Designing an antibody against an iron ABC transporter substrate-binding protein

The surface this antibody Fv covers is a mix of short helices and loops, with oily side chains, cysteines and lysines close together. It belongs to an iron ABC transporter substrate-binding protein from Nostocales, possibly a single domain of it. All structures and binding outcomes here are computed, not measured.

Target sequence: MGNITFVKENQEVIAADGANLRQKALQNNIDIYKLFGKMMNCGGYGQCGCCVVEVVEGMENLSPRTDAENRLLKKKPENCRLACQTLVNGPVSVVTKP

Starting antibody: VH: QVQLQESGPGLVKPSETLSLTCTVSGGSVYSLGSLHGWIRQPPGKGLEWIGSILTTTGTAYNPSLKSRVTISVDTSKNQFSLKMNSMTAADTAVYYCARYDLRGPGGRHGGFRITLDYWGQGTLVTVSS VL: QSALTQPPSVSGAPGQRVAISCTGSSAWDYDFTYIHWYQQLPRTAPKLLIYGKDPEHSGVPDRFSGSQSGTSASLVITGLQPEDEADYFCQSPDMFDDEAVFGTGTKVTVL

The two are predicted to dock like this:
Amino acid sequence: MGNITFVKENQEVIAADGANLRQKALQNNIDIYKLFGKMMNCGGYGQCGCCVVEVVEGMENLSPRTDAENRLLKKKPENCRLACQTLVNGPVSVVTKP
Amino acid sequence: QVQLQESGPGLVKPSETLSLTCTVSGGSVYSLGSLHGWIRQPPGKGLEWIGSILTTTGTAYNPSLKSRVTISVDTSKNQFSLKMNSMTAADTAVYYCARYDLRGPGGRHGGFRITLDYWGQGTLVTVSS
Amino acid sequence: QSALTQPPSVSGAPGQRVAISCTGSSAWDYDFTYIHWYQQLPRTAPKLLIYGKDPEHSGVPDRFSGSQSGTSASLVITGLQPEDEADYFCQSPDMFDDEAVFGTGTKVTVL
Repeated sequence: MGNITFVKENQEVIAADGANLRQKALQNNIDIYKLFGKMMNCGGYGQCGCCVVEVVEGMENLSPRTDAENRLLKKKPENCRLACQTLVNGPVSVVTKP
Repeated sequence: QVQLQESGPGLVKPSETLSLTCTVSGGSVYSLGSLHGWIRQPPGKGLEWIGSILTTTGTAYNPSLKSRVTISVDTSKNQFSLKMNSMTAADTAVYYCARYDLRGPGGRHGGFRITLDYWGQGTLVTVSS
Repeated sequence: QSALTQPPSVSGAPGQRVAISCTGSSAWDYDFTYIHWYQQLPRTAPKLLIYGKDPEHSGVPDRFSGSQSGTSASLVITGLQPEDEADYFCQSPDMFDDEAVFGTGTKVTVL
């Protein structure tokens, strides 16, 4: 169990191990989508890439990158993850809408 | 049927600010799930997206233009507008307003379409010293 | 600003098949699953022709179709008609960065 820190929102969320980062963000009213993603997102199926976050601390506490992330984040900084593809297993700090 | 019409000056001096307005008829600028935007086309060249607004939610801008562009909505007149500062000769183009309505299945699983369904007829803006 | 690369022109006789490619950078592009196509007749505004991979856009003749494979997409016109002479643009939204990227444009000439 550990805290997910949403840096821009200055908010901490408690998560059990294996918690889905997208679901925890949405359940806690964290705005993870930019304009186009608010209109049209894939619903967390790893198809659109609009749930991107930047991990500033705690990358070692996250599930491994998925094939979808490797494809969709190929041109993005290495510390980016897709929230819908990311399981949290310890403390982590993320930046939404990077 | 939704229709869009650009209005504004056709001539702008270098370094001045362009101000264009798009009037929406046959629909509301406040329609839920409707995105409004501006695109330009230099004579004989391709299309360049300037930016878009989802009313009351936010804006997105072309990063190469972001520092000098503002898009806004005037709900009392059912209009949305473009302001672009510091105009140069390179900004001479036909300017289009456009609108996208959500058309797929509803909600988060509704497909991946951000398309420009409705376009104004375009207005030529010339930047001349 | 990024652009999708299209051939500057293609041509064909009436009844022939022409194809217009739309290619992103040499790296994989996320957004080819969302490629849309616009037709711009002379001296008119563009109009939406093809919705991504979804062929259900009504009012478009059956001879127009879109396809995508890997890092590229194509607009195909089978049975080319004189009224198909126009400029054609692909477009892909970038959902990460909230950007709409247009292709460089292709002029179709009917011989």

Heavy and light chain residues carry the prefixes H: and L:, and target residues have none. Numbering is sequential along each chain rather than following an antibody scheme. Each design is compared with the baseline, the best design so far.

The first design combines H:H109F and L:D98L. H:His109 grazes Cys42, while L:Asp98 lies against Lys34, Leu35 and Phe36 and hydrogen-bonds to the backbone of the latter two. How should it rank in predicted binding? Far below the baseline. No reliable complex emerges. Leucine cannot make aspartate's side-chain hydrogen bonds, a plausible cause, though either change could contribute.

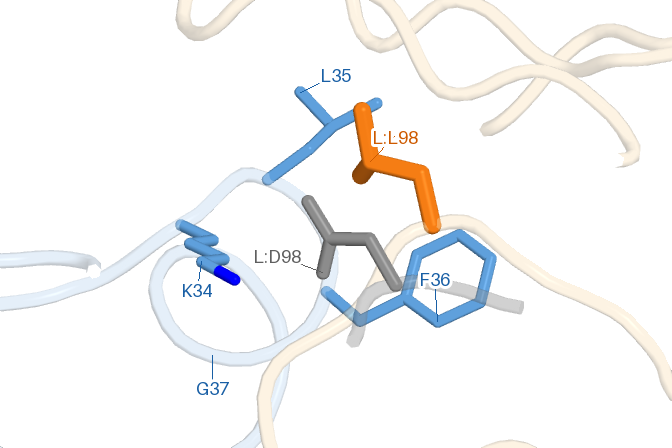
L:D98L beside Lys34, Leu35, Phe36 and Gly37, with the old side chain gray, the new one orange and the target blue. Dashes in these pictures mark polar contacts in a single prediction; the text counts only contacts that most of the models share.

Next come H:L35A and L:F32Y. H:Leu35 touches the target's Leu35, Phe36 and Met39, and L:Phe32 has no consistent contact. Is predicted binding tighter or looser? Much tighter, and this becomes the baseline. H:Ala35 keeps only Met39, L:Tyr32 meets Gln47 and Cys48, and L:Pro93 reaches Phe36. Alanine may make room for the helix while tyrosine engages the loop, but their shares cannot be separated.

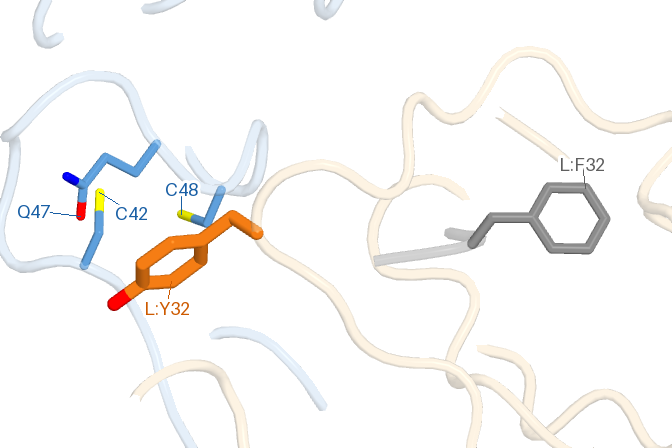
L:F32Y with Cys42, Gln47 and Cys48.

H:F112Y and L:P93F alter a ring touching Met40, Asn41, Cys42 and Cys48, and a proline touching Phe36. What is the predicted verdict? Beneficial, so both are carried forward. H:Tyr112 only brushes Met39 and Met40, but L:Phe93 rests against Phe36 and Met40, and L:Tyr32 gains a hydrogen bond to the Met40 backbone. Better filling around these hydrophobic residues may explain the pair's gain.

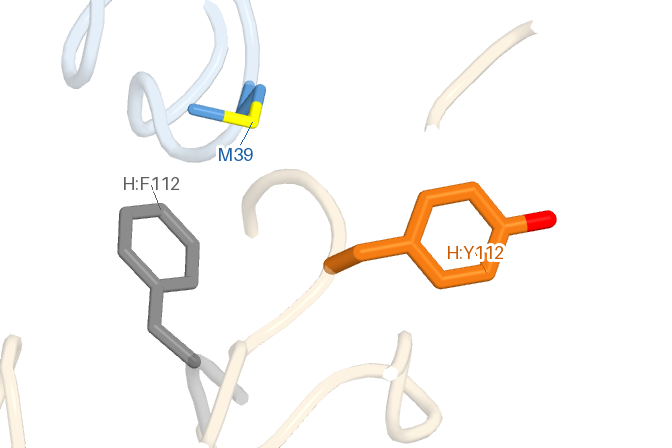
H:F112Y near Met39.

H:G110S and L:D98T replace a glycine skimming Asn41 and Cys42, and the aspartate bonded to the Leu35 and Phe36 backbone. Where does the model place this design? Far below the baseline. H:Ser110 finds no lasting contact, and L:Thr98 keeps only the bond to Phe36. A lone hydroxyl may be a poor substitute for a carboxylate, though losing glycine could also matter.

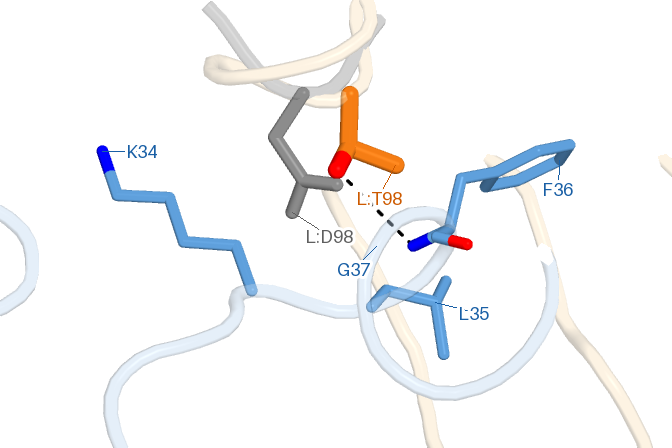
L:D98T with Lys34, Leu35, Phe36 and Gly37.

H:Y112Q removes the ring that brushes Met39 and Met40, while L:D98Y replaces the same backbone-bonded aspartate. Should we expect tighter or looser binding? Much looser. The model cannot place the antibody with confidence, and this pair alone cannot tell us which change is responsible.

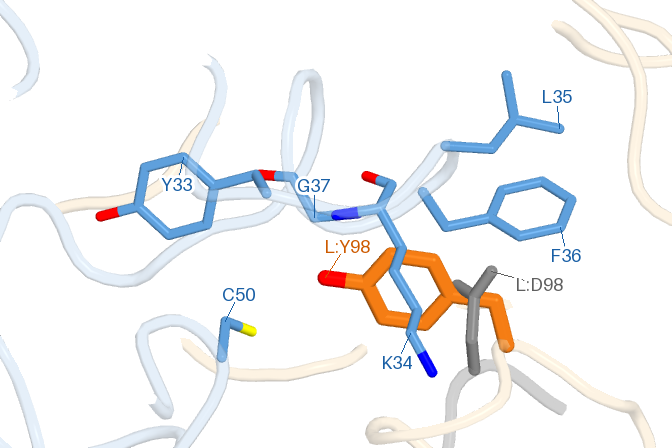
L:D98Y with Tyr33 through Gly37 and Cys50.

Now L:D98Y is made alone, at the aspartate that touches Lys34 and holds the Leu35 and Phe36 backbone. What is the computed verdict? Strongly detrimental. Again there is no dependable complex, so this change suffices. Aspartate probably caps exposed backbone NH groups at the start of the helix, a job ill suited to leucine, threonine or tyrosine.

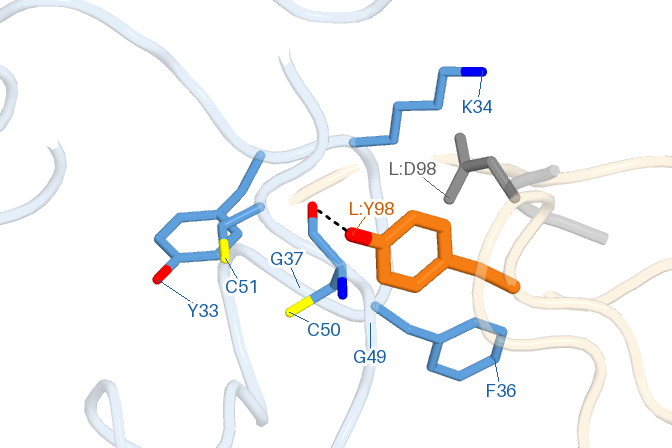
L:D98Y with Tyr33, Lys34, Phe36, Gly37 and Gly49 through Cys51.

H:G110L and L:F93W enlarge the glycine near Asn41 and Cys42 and the ring against Phe36 and Met40. How does predicted binding rank? Far below the baseline. The antibody shifts: H:Leu110 has no stable contact, L:Trp93 keeps Phe36 without Met40, and H:Ala35 and H:Ile114 lose Met39. Extra bulk at either site may disturb the fit.

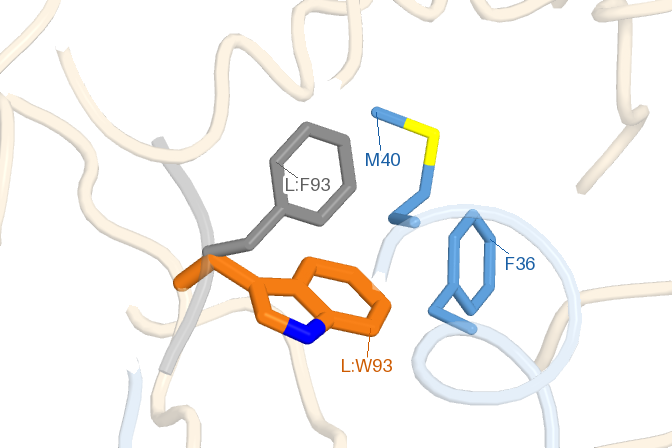
L:F93W with Phe36 and Met40.

H:Y100D replaces a tyrosine resting on Phe36. Does the model bind more tightly or more loosely? Far more loosely. H:Asp100 makes no regular contact with the target. Trading an aromatic ring for a short, charged group probably deprives Phe36 of part of its hydrophobic surroundings.

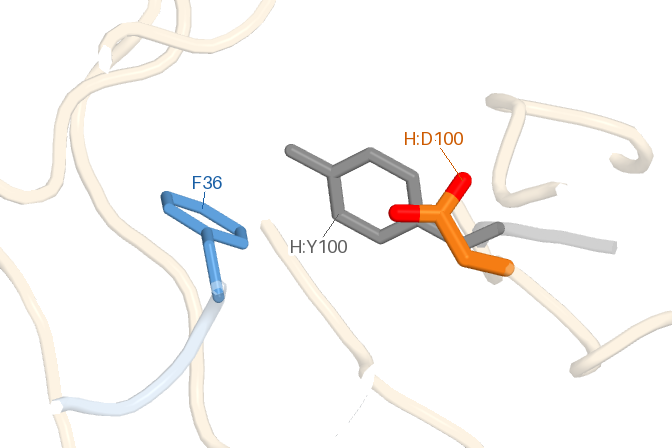
H:Y100D near Phe36.

H:H109Q and H:Y112L replace a histidine now lying against Tyr45 and the tyrosine grazing Met39 and Met40. What verdict does the prediction give? Strongly detrimental. H:Gln109 leaves Tyr45, H:Leu112 touches Met40, and the antibody shifts, loosening its hold on Met39. One or both rings may help position this heavy chain loop.

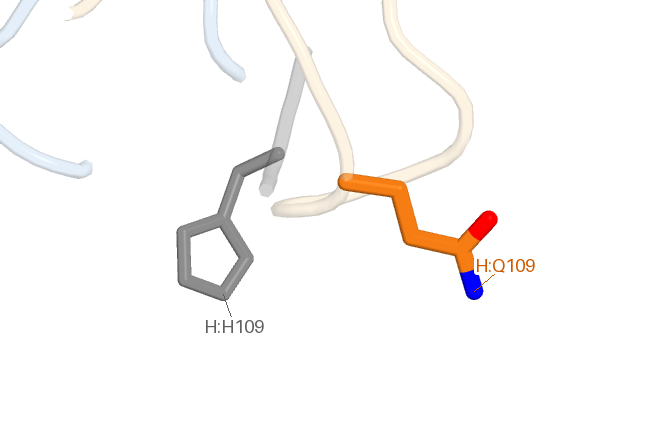
H:H109Q, with no target residue close enough to draw.

L:E99Q removes the charge from a glutamate at the fringe of Phe36. Where does it rank in modelled binding? About level with the baseline, which stays. Glutamine makes the same glancing contact, suggesting that this charge matters little.

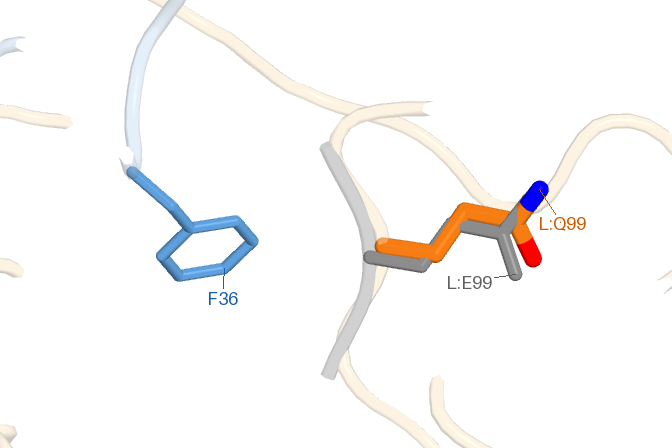
L:E99Q near Phe36.

H:S52F and H:A60L enlarge a serine just reaching Leu35 and Phe36, and an alanine against Leu35. Is binding expected to tighten or loosen? To loosen greatly. No trustworthy arrangement is found. There may be too little room beside the helix for one or both larger side chains.

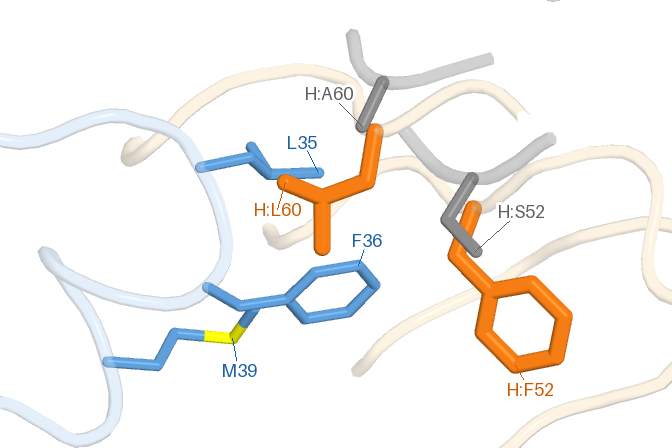
H:S52F and H:A60L with Leu35, Phe36 and Met39.

L:F96V shrinks a residue that touches Val52, Leu73 and Lys76 and hydrogen-bonds to Lys34 through its backbone. The predicted verdict? Beneficial, giving a new baseline. L:Val96 sits against Gly49 and Lys76, and L:Ala100 picks up Phe36. The contacts do not clearly explain the gain, though a compact side chain may let the loop settle more comfortably.

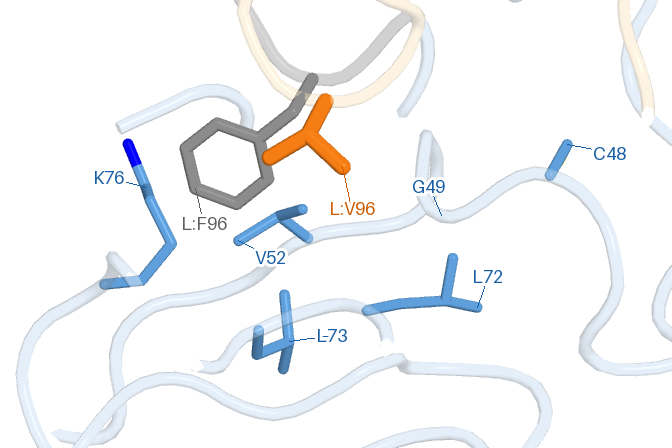
L:F96V with Cys48, Gly49, Val52, Leu72, Leu73 and Lys76.

H:L102F replaces a leucine that just reaches Met39. How does the computed ranking move? It stays about level, and the change is dropped. H:Phe102 meets Met39 more fully, but H:Tyr100 loses Phe36 and H:Leu54 loses Lys38, so gains and losses may cancel.

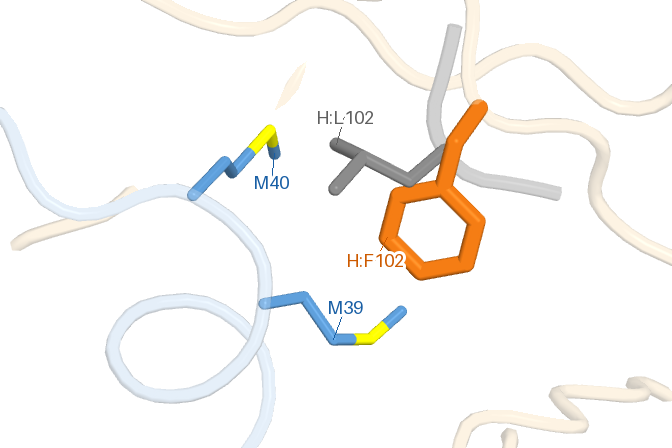
H:L102F with Met39 and Met40.

H:G58L adds a side chain where glycine skims Leu35. Is predicted binding tighter or looser? Neither, so the baseline stands. H:Leu58 contacts Leu35 and Lys38 while H:Thr57 gives up Lys38, which looks like an exchange of contacts with little net value.

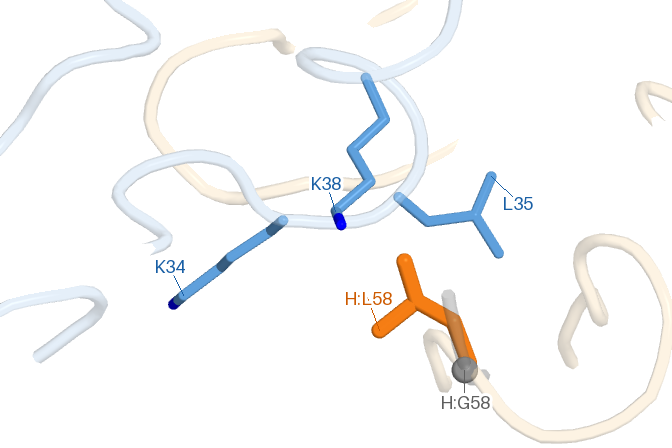
H:G58L with Lys34, Leu35 and Lys38.

H:T59S trims a threonine at the edge of Leu35, and L:D98L replaces the aspartate holding the helix backbone. What is the model's verdict? Strongly detrimental. The complex cannot be reliably predicted. Losing the aspartate is the likelier cause, given its other replacements, although the serine is not tested alone.

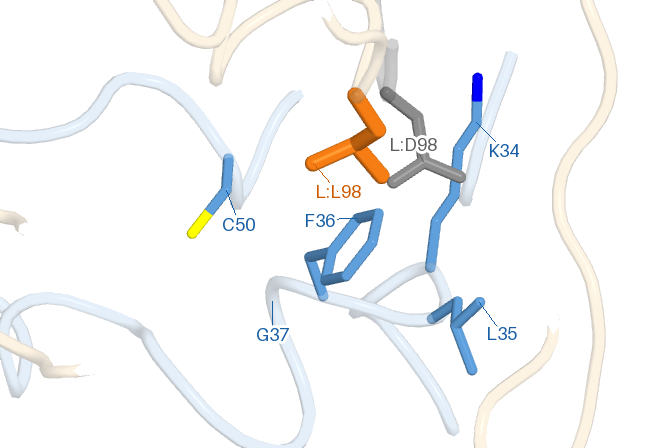
L:D98L with Lys34 through Gly37 and Cys50.

H:G107R replaces a glycine with no persistent contact, and L:M95V a methionine touching Phe36, Met40, Cys48 and Cys50. How should predicted binding rank? Below the baseline. H:Arg107 finds no partner, and L:Val95 keeps the same neighbors, while L:Val96 loses Lys76 and H:Thr57 loses Lys38. Valine may fill the space less well, or arginine may alter its loop.

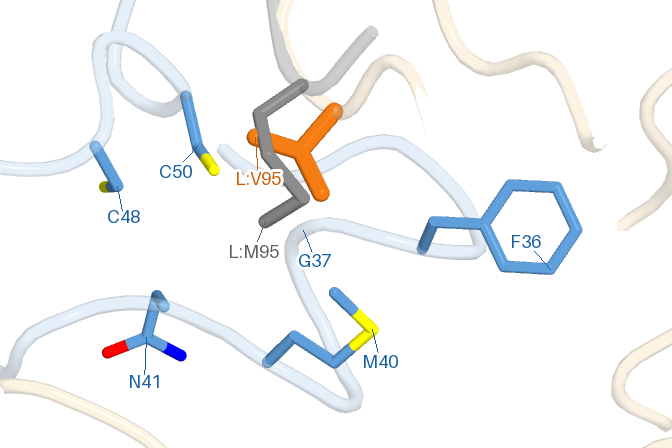
L:M95V with Phe36, Met40, Cys48 and Cys50.

L:Y32L comes with L:V96L. The tyrosine hydrogen-bonds to the backbone of Met40, Asn41 and Cys42 and lies against Gln47 and Cys48; the valine touches Gly49 and Lys76. Is modelled binding tighter or looser? Much looser. L:Leu32 touches Gln47 and Leu72 without those hydrogen bonds, and L:Leu96 meets Val52, Leu73 and Lys76, as phenylalanine did. The lost hydroxyl is a likely cause, but renewed bulk at L:96 may contribute.

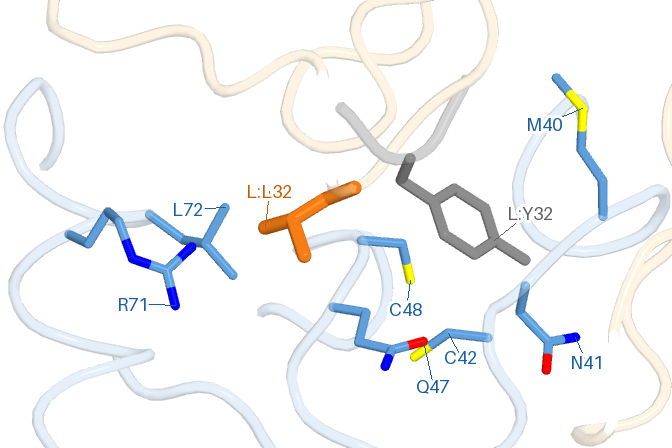
L:Y32L with Met40, Asn41, Cys42, Gln47, Cys48, Arg71 and Leu72.

The best design overall carries H:L35A, H:F112Y, L:F32Y, L:P93F and L:F96V. It is predicted to bind far better than the starting antibody, with a confidently modelled interface.

Final antibody: VH: QVQLQESGPGLVKPSETLSLTCTVSGGSVYSLGSAHGWIRQPPGKGLEWIGSILTTTGTAYNPSLKSRVTISVDTSKNQFSLKMNSMTAADTAVYYCARYDLRGPGGRHGGYRITLDYWGQGTLVTVSS VL: QSALTQPPSVSGAPGQRVAISCTGSSAWDYDYTYIHWYQQLPRTAPKLLIYGKDPEHSGVPDRFSGSQSGTSASLVITGLQPEDEADYFCQSFDMVDDEAVFGTGTKVTVL

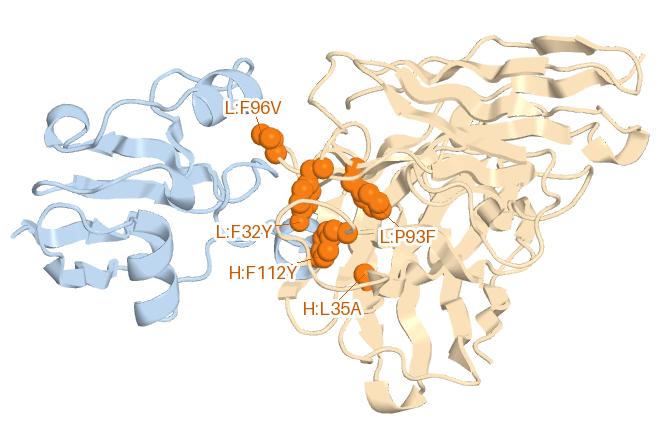
The final complex, with the target pale blue, the antibody pale orange and the side chains that differ from the start as orange spheres.

The predictions favor a binder that surrounds Phe36, Met39 and Met40 with well-fitted hydrophobic groups. H:Tyr100 has the most direct support, and is joined by H:Trp49, H:Ile114, L:Phe93 and L:Met95. They also favor polar groups that meet the target's backbone: aspartate at L:98 for Leu35 and Phe36, and tyrosine at L:32 for Met40 through Cys42. Around the edge, L:Asp97 forms a salt bridge with Lys76 and H:His109 rests on Tyr45, though neither is tested alone.

Compact side chains are favored at L:96 and, on the evidence of a paired change, at H:35. The clearest things to avoid are replacing L:Asp98 and putting aspartate at H:100. Paired changes also caution against adding bulk at H:52, H:60, H:110 or L:93, and against losing the rings at L:32, H:109 or H:112. Extra contact from H:58 or H:102 brings no predicted gain.